User: The target is a predicted nucleic-acid-binding PIN-domain protein from Caenispirillum bisanense: MLSADTNVLLRYVLKDDEAQFDVVKPLLEGDEPFFISNIVFCELVWTLRRAYKIPKRDVAAVVRTLVGMDSTRCDDDAVGVALAFMDAGGDFADAMVAVEAGRAGAACLYTFDRGFARRADPAVCRVELLEA

The starting binder is a nanobody, numbered sequentially: QVQLQESGGGLVQAGGSLRLSCAASGTNIKNLPAGWYRQAPGKEREFVATIVPGFPPNYADSVKGRFTISRDNAKNTVYLQMNSLKPEDTAVYYCAVIRTGDGSGGDYEIYWGQGTQVTVSS

Backbone model:
Amino acid sequence: MLSADTNVLLRYVLKDDEAQFDVVKPLLEGDEPFFISNIVFCELVWTLRRAYKIPKRDVAAVVRTLVGMDSTRCDDDAVGVALAFMDAGGDFADAMVAVEAGRAGAACLYTFDRGFARRADPAVCRVELLEA
Amino acid sequence: QVQLQESGGGLVQAGGSLRLSCAASGTNIKNLPAGWYRQAPGKEREFVATIVPGFPPNYADSVKGRFTISRDNAKNTVYLQMNSLKPEDTAVYYCAVIRTGDGSGGDYEIYWGQGTQVTVSS
């Protein structure tokens, strides 16, 4: 099973370096399973949103395309939660933080982010707003 | 080394139009993400528009429907067509181009032009 960092996935998604894309394409589209970690997805989403100013809907479509490839392997349940949260107006990485906290058995996840506390699904993890 | 030079700014009456140009040198930008940002006096630099190959152009809500970003790869140039200009569009407009850095894990470098002044009189 193969894997790669975020920069490799960016070259595949953006195609902004033709030579590097030609190297990466057969790795992702080949027969060998290709693992994409939750951390890599979070960094990919953040970079496309913040640095490249791609709208949430188009970034979500990129994630769905990567997950839908026959060769890729990932945490399907966590990515599914994060995509649903992003569709509802939330942040992809916030959902991943909540998934990990819930899996660890956290009774509560604290945040200063009012939007996160309001949108979070208690079935994933109870999220509470801190006030200073 | 990417060098960006903006042009096409100036003074225009409200409701008027301007076309900004960003000529790039030092590298071919045809595959690179590019964009326009602006900074009004006393405010932070804000996003205006981006053009990323393979994706639809994206615009700030305040300019959507009035501004159009485009590129001419033969001239290695990015444009911002600004229509229906308003006094609140008054700012220094900056061109930006994004290249991958040498590092791993999503590293990138943003190259900025020196800016061009746009002034919209009422």

Where does it sit?

Expert: Across several target helices and loops. CDR1 meets the target's Asp16, Glu18 and Tyr52, CDR2 and the framework surround its Lys53 and Ile54, and CDR3 reaches its Arg11, Thr47 and Ala51. Every structure and change in binding here is computed, not measured.

User: Binder Leu32 in CDR1 touches target Asp16. In CDR3, Ile98 touches target Tyr52, and Ser104 has no steady partner. Is L32D+I98V+S104G positive, negative or null for affinity?

Expert: Strongly negative, most likely, with no reliable pose predicted. A carboxylate beside target Asp16 could be repelled, but the mutations aren't tested separately.

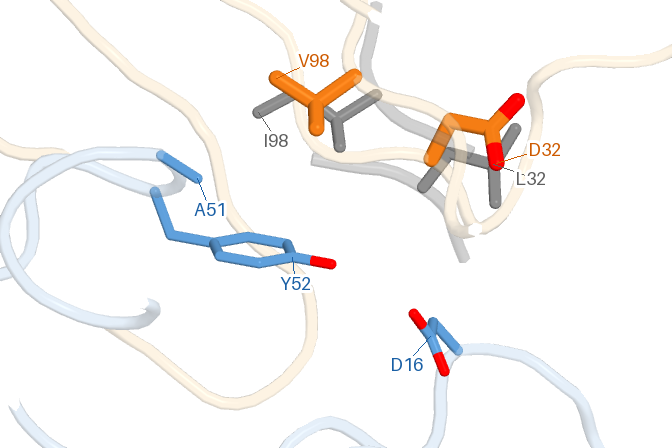
I98V and L32D near target Asp16, Ala51 and Tyr52, with old side chains gray, new ones orange and target residues blue. These views use one predicted model apiece and draw its polar contacts as dashes; some don't hold up in repeat predictions, and the text doesn't count them.

User: Binder Asn58 in CDR2 hydrogen-bonds to the target's Lys53 backbone and touches its Pro55. CDR3's Gly105 and Asp107 graze target Asn7. Does N58D+G105K+D107N improve the binder?

Expert: It appears not; predicted binding worsens greatly, and the placement becomes uncertain. Aspartate lacks asparagine's side-chain hydrogen-bond donor, which may matter, though any of the three could be responsible.

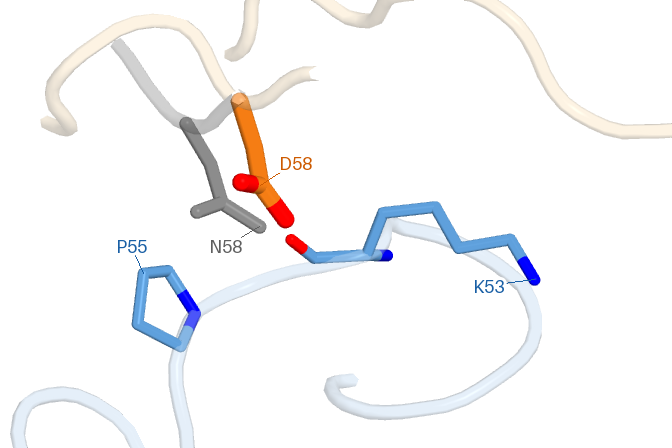
N58D beside target Lys53 and Pro55.

User: Binder Pro33 in CDR1 rests against target Tyr52, while CDR2's Thr50 and Val52 meet target Lys53 and Ile54. Would you keep or drop P33R+T50D+V52P?

Expert: Drop it; modelled binding suffers badly, and no dependable pose emerges. New charges and a proline together may disrupt this snug patch.

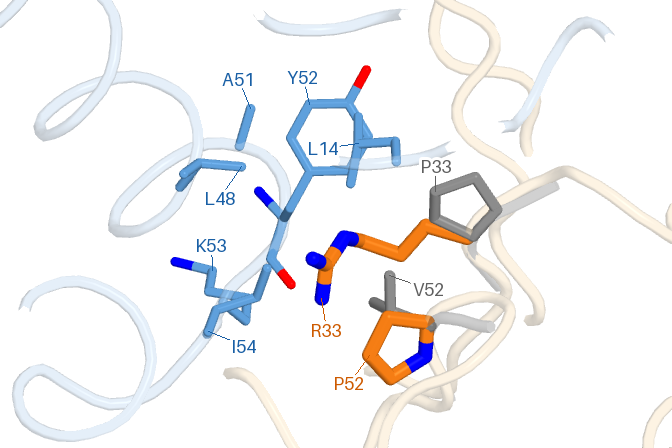
P33R and V52P, overlaid on the starting pose, near target Tyr52, Lys53 and Ile54.

User: In CDR3, Thr100 touches target Arg11, Gly105 grazes target Asn7, and Ile110 has no steady contact. Which way would T100V+G105N+I110E move binding?

Expert: Upward, by prediction, making this the best design so far. Val100 nestles among target Asn7, Leu10, Arg11 and Asp16, its backbone hydrogen-bonding to the last two. Asn105 makes only glancing contacts, and Glu110 no steady ones. The binder's Gly101 and Gly103 gain backbone bonds to target Asn7, and its Ser104 reaches target Asp5. Swapping threonine's hydroxyl for a methyl may seat the loop better, but the credit belongs to the group.

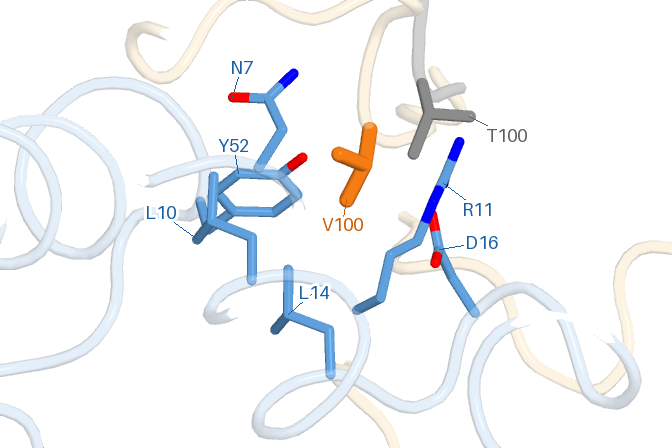
T100V among target Asn7, Leu10, Arg11 and Asp16.

User: Binder Gly103 now bonds to target Asn7 through its backbone. How does G103S compare with the best design so far?

Expert: It is predicted to bind more weakly. Serine keeps that bond, so the contacts don't explain the loss. Perhaps the loop needs glycine's flexibility.

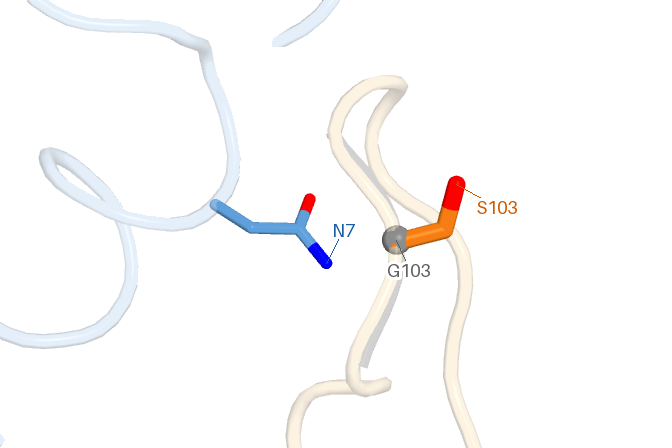
G103S beside target Asn7.

User: Binder Pro53 in CDR2 has no steady target contact. How do you rate P53R?

Expert: Positive, most likely, and it is carried forward. Arg53 lies along target Lys15, hydrogen-bonds to its backbone and forms a salt bridge with target Glu18. Binder Asn31 and Val52 lose contact with target Asp16 and Ile54, respectively. In this setting, the long cationic side chain's new partners seem to outweigh those losses.

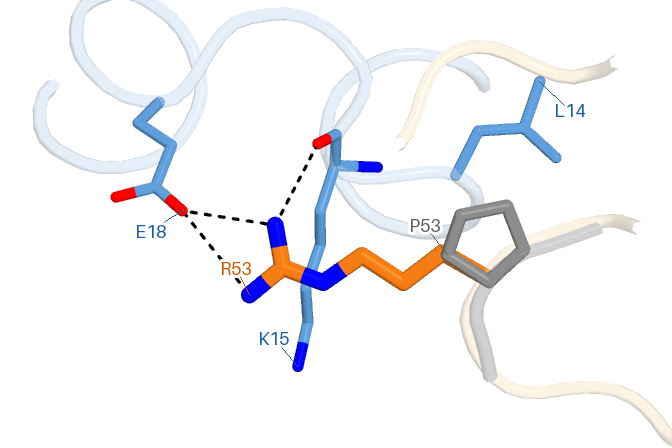
P53R near target Leu14, Lys15 and Glu18.

User: CDR3's Gly101 makes a backbone bond to target Asn7. Is the binder improved by G101Q?

Expert: It appears not; computed binding falls steeply. Gln101 finds no steady partner, binder Val100 leaves target Asn7 and Leu10, and framework Tyr37 leaves target Lys53. A side chain here probably forces the loop out of position.

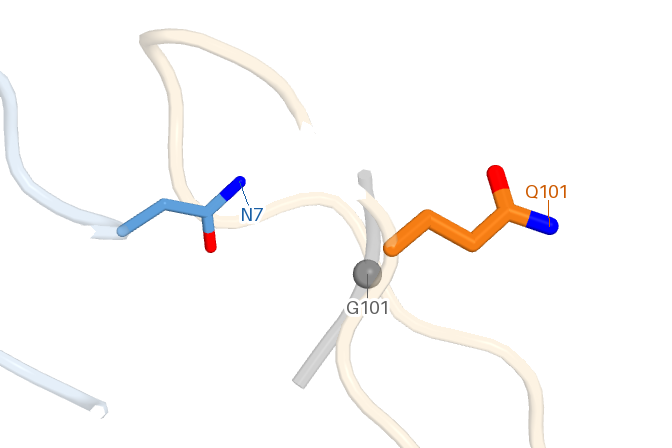
G101Q near target Asn7.

User: Binder Val100 sits among target Asn7, Leu10, Arg11 and Asp16, with backbone bonds to the last two. Keep V100P or drop it?

Expert: Drop it; predicted binding suffers. Proline still touches target Arg11 and Asp16 but bonds to neither. Binder Gly101 and Gly103 lose their bonds to target Asn7, and binder Asp107 approaches the like-charged target Glu43. Proline's rigid ring and missing backbone NH plausibly unsettle the loop.

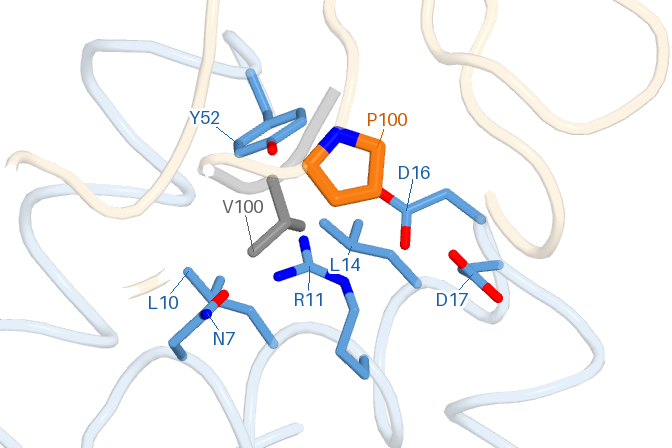
V100P near target Asn7, Leu10, Arg11 and Asp16.

User: CDR3's Tyr108 leans on target Ala51. In what direction, if any, would Y108I move binding?

Expert: Sharply downward, in the prediction. Isoleucine touches both Ala51 and Tyr52 on the target, yet binder Tyr37 loses target Lys53. A branched side chain may be a poor substitute for a flat ring against this helix.

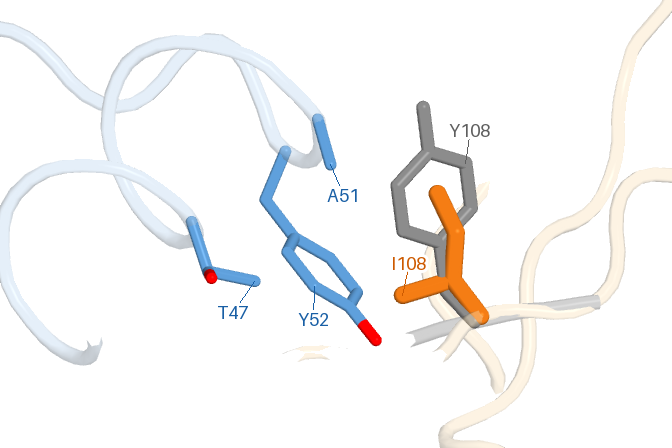
Y108I near target Thr47, Ala51 and Tyr52.

User: Binder Arg53 engages target Lys15 and Glu18, Val100 sits by target Leu10 and Arg11, and Asp107 hydrogen-bonds to target Asn7. How does R53L+V100R+D107M compare?

Expert: It is expected to bind far more weakly. Leu53 only skims target Leu14 and Lys15. Arg100 reaches toward target Asp17 and Gln20, forming a salt bridge and a hydrogen bond, while Met107 touches target Thr6, Asn7, Leu10 and Glu43. Binder Gly101 and Gly103 again lose their bonds to target Asn7. The new contacts apparently cannot replace that arrangement, though no single mutation can be blamed.

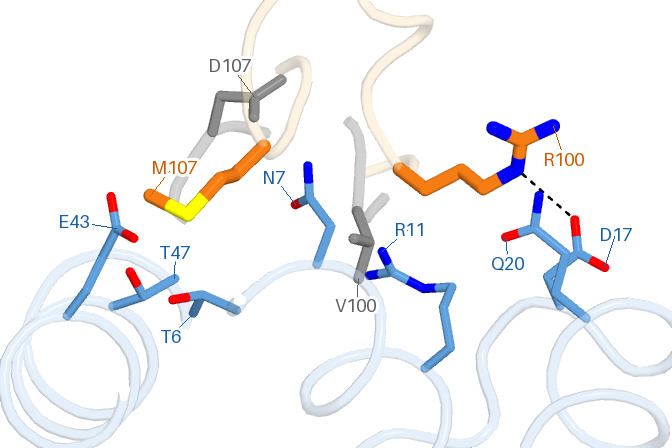
V100R and D107M near target Asn7, Arg11, Asp17, Gln20 and Glu43.

User: CDR3's Asn105 brushes target Thr6, Asn7, Glu43 and Thr47. Is N105F positive, negative or null?

Expert: Strongly negative, most likely. Phenylalanine settles against target Glu43 and Trp46, but binder Val100 loses target Asp16, and binder Tyr37 loses target Lys53. Despite new polar contacts elsewhere, the bulky ring may pull the binder off its seat.

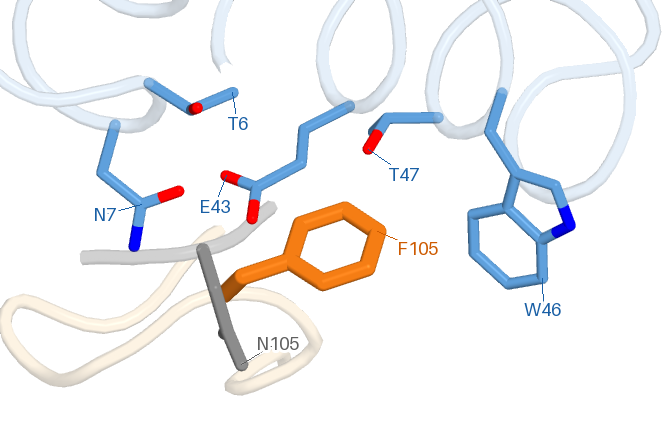
N105F near target Glu43, Trp46 and Thr47.

User: Back in CDR1, Pro33 rests against target Tyr52. Does P33G improve the binder?

Expert: It appears so, by prediction, and this becomes the best design so far. Glycine hardly reaches target Tyr52, but binder Val52 now touches that residue and binder Val100 makes a backbone bond to it. Binder Asn31 replaces Leu32 against target Asp16, while binder Phe55 loses target Val13. Removing the proline ring probably lets neighboring loops close around the tyrosine.

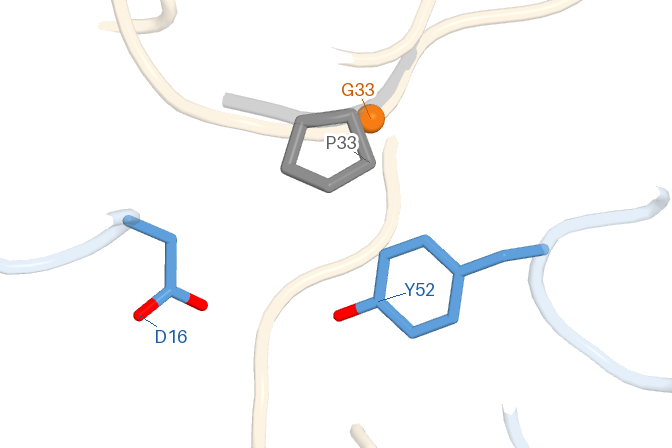
P33G near target Asp16 and Tyr52.

User: In this design, binder Asn105 makes a backbone bond to target Asn7. Would you keep N105L?

Expert: Drop it; modelled binding suffers. Leucine touches target Glu43, and the bond to target Asn7 disappears. As with phenylalanine, a hydrophobic side chain seems ill suited to these polar surroundings.

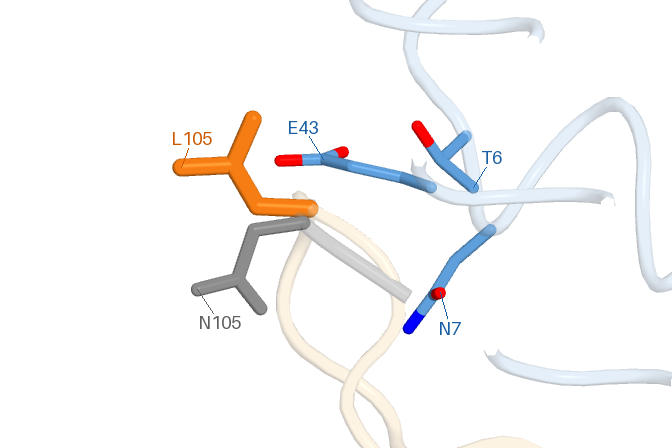
N105L near target Thr6, Asn7 and Glu43.

User: Binder Arg53 still holds target Lys15 and Glu18. Which way would the reversion R53P move binding?

Expert: No direction; predicted binding stays about level, and arginine is retained. Proline has no steady contact, and binder Gly103 loses its bond to target Asn7, but binder Val52 regains target Ile54 and binder Pro56 meets target Asp58. Those gains may compensate, so arginine's earlier advantage seems to depend on context, possibly on residue 33.

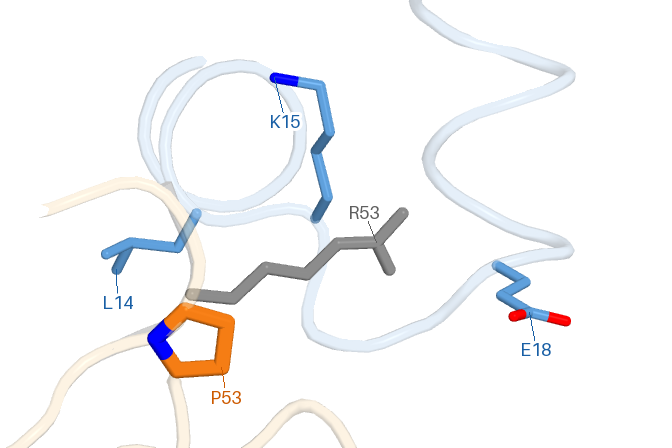
R53P near target Leu14, Lys15 and Glu18.

User: Binder Tyr108 still leans on target Ala51. How does Y108R compare with the best design so far?

Expert: It is predicted to bind more weakly. Arginine keeps that contact, but hydrogen bonds vanish between binder Asn31 and target Glu18, and between binder Gly106 and target Thr47. Together with isoleucine, this suggests that tyrosine's shape helps position the binder.

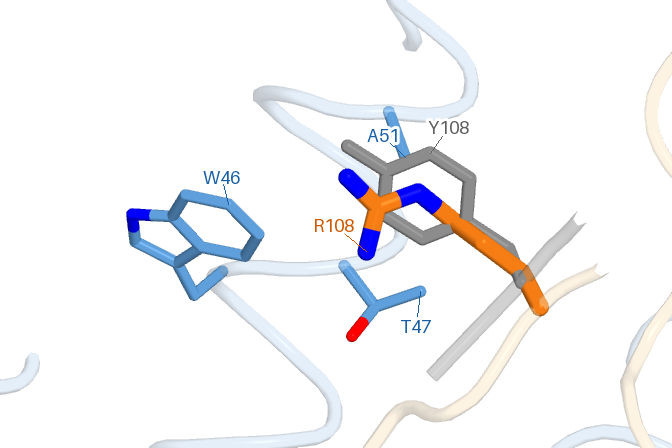
Y108R near target Trp46, Thr47 and Ala51.

User: Which design is best overall?

Expert: The one carrying P33G+P53R+T100V+G105N+I110E. It is predicted to bind far better than the start, with a confidently modelled interface.

Its sequence is: QVQLQESGGGLVQAGGSLRLSCAASGTNIKNLGAGWYRQAPGKEREFVATIVRGFPPNYADSVKGRFTISRDNAKNTVYLQMNSLKPEDTAVYYCAVIRVGDGSNGDYEEYWGQGTQVTVSS

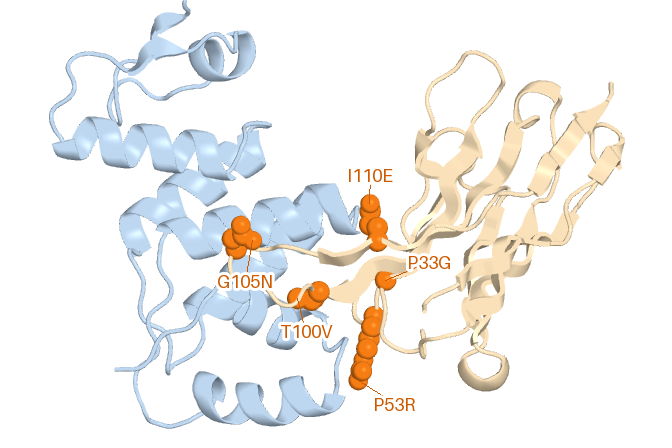
The final complex, with the target pale blue, the binder pale orange and side chains that differ from the start as orange spheres.

User: What does this target want from a binder?

Expert: The predictions favor a CDR3 that wraps its backbone around target Asn7. That means glycine at binder positions 101 and 103, a compact nonpolar residue with a free backbone NH at 100, such as valine, and asparagine over a large hydrophobe at 105. Binder Asp107 also bonds to target Asn7, and binder Asp102 pairs with target Arg11. Tyrosine is favored at 108, against target Ala51, and glycine at 33, apparently leaving room around target Tyr52.

Elsewhere, binder Tyr37, Phe47, Thr50 and Asn58 surround target Lys53, and binder Phe55 covers target Ile54, Asp58 and Val62, though none is mutated alone. Binder Lys30, Asn31 and Arg53 give target Glu18 cationic and polar partners, with the arginine seemingly optional.

The predictions argue against side chains at those CDR3 glycines, proline at 100, and phenylalanine or leucine at 105. Be wary, too, of new contacts that displace existing ones: each mutant that pulls binder Tyr37 from target Lys53 shows a large predicted loss.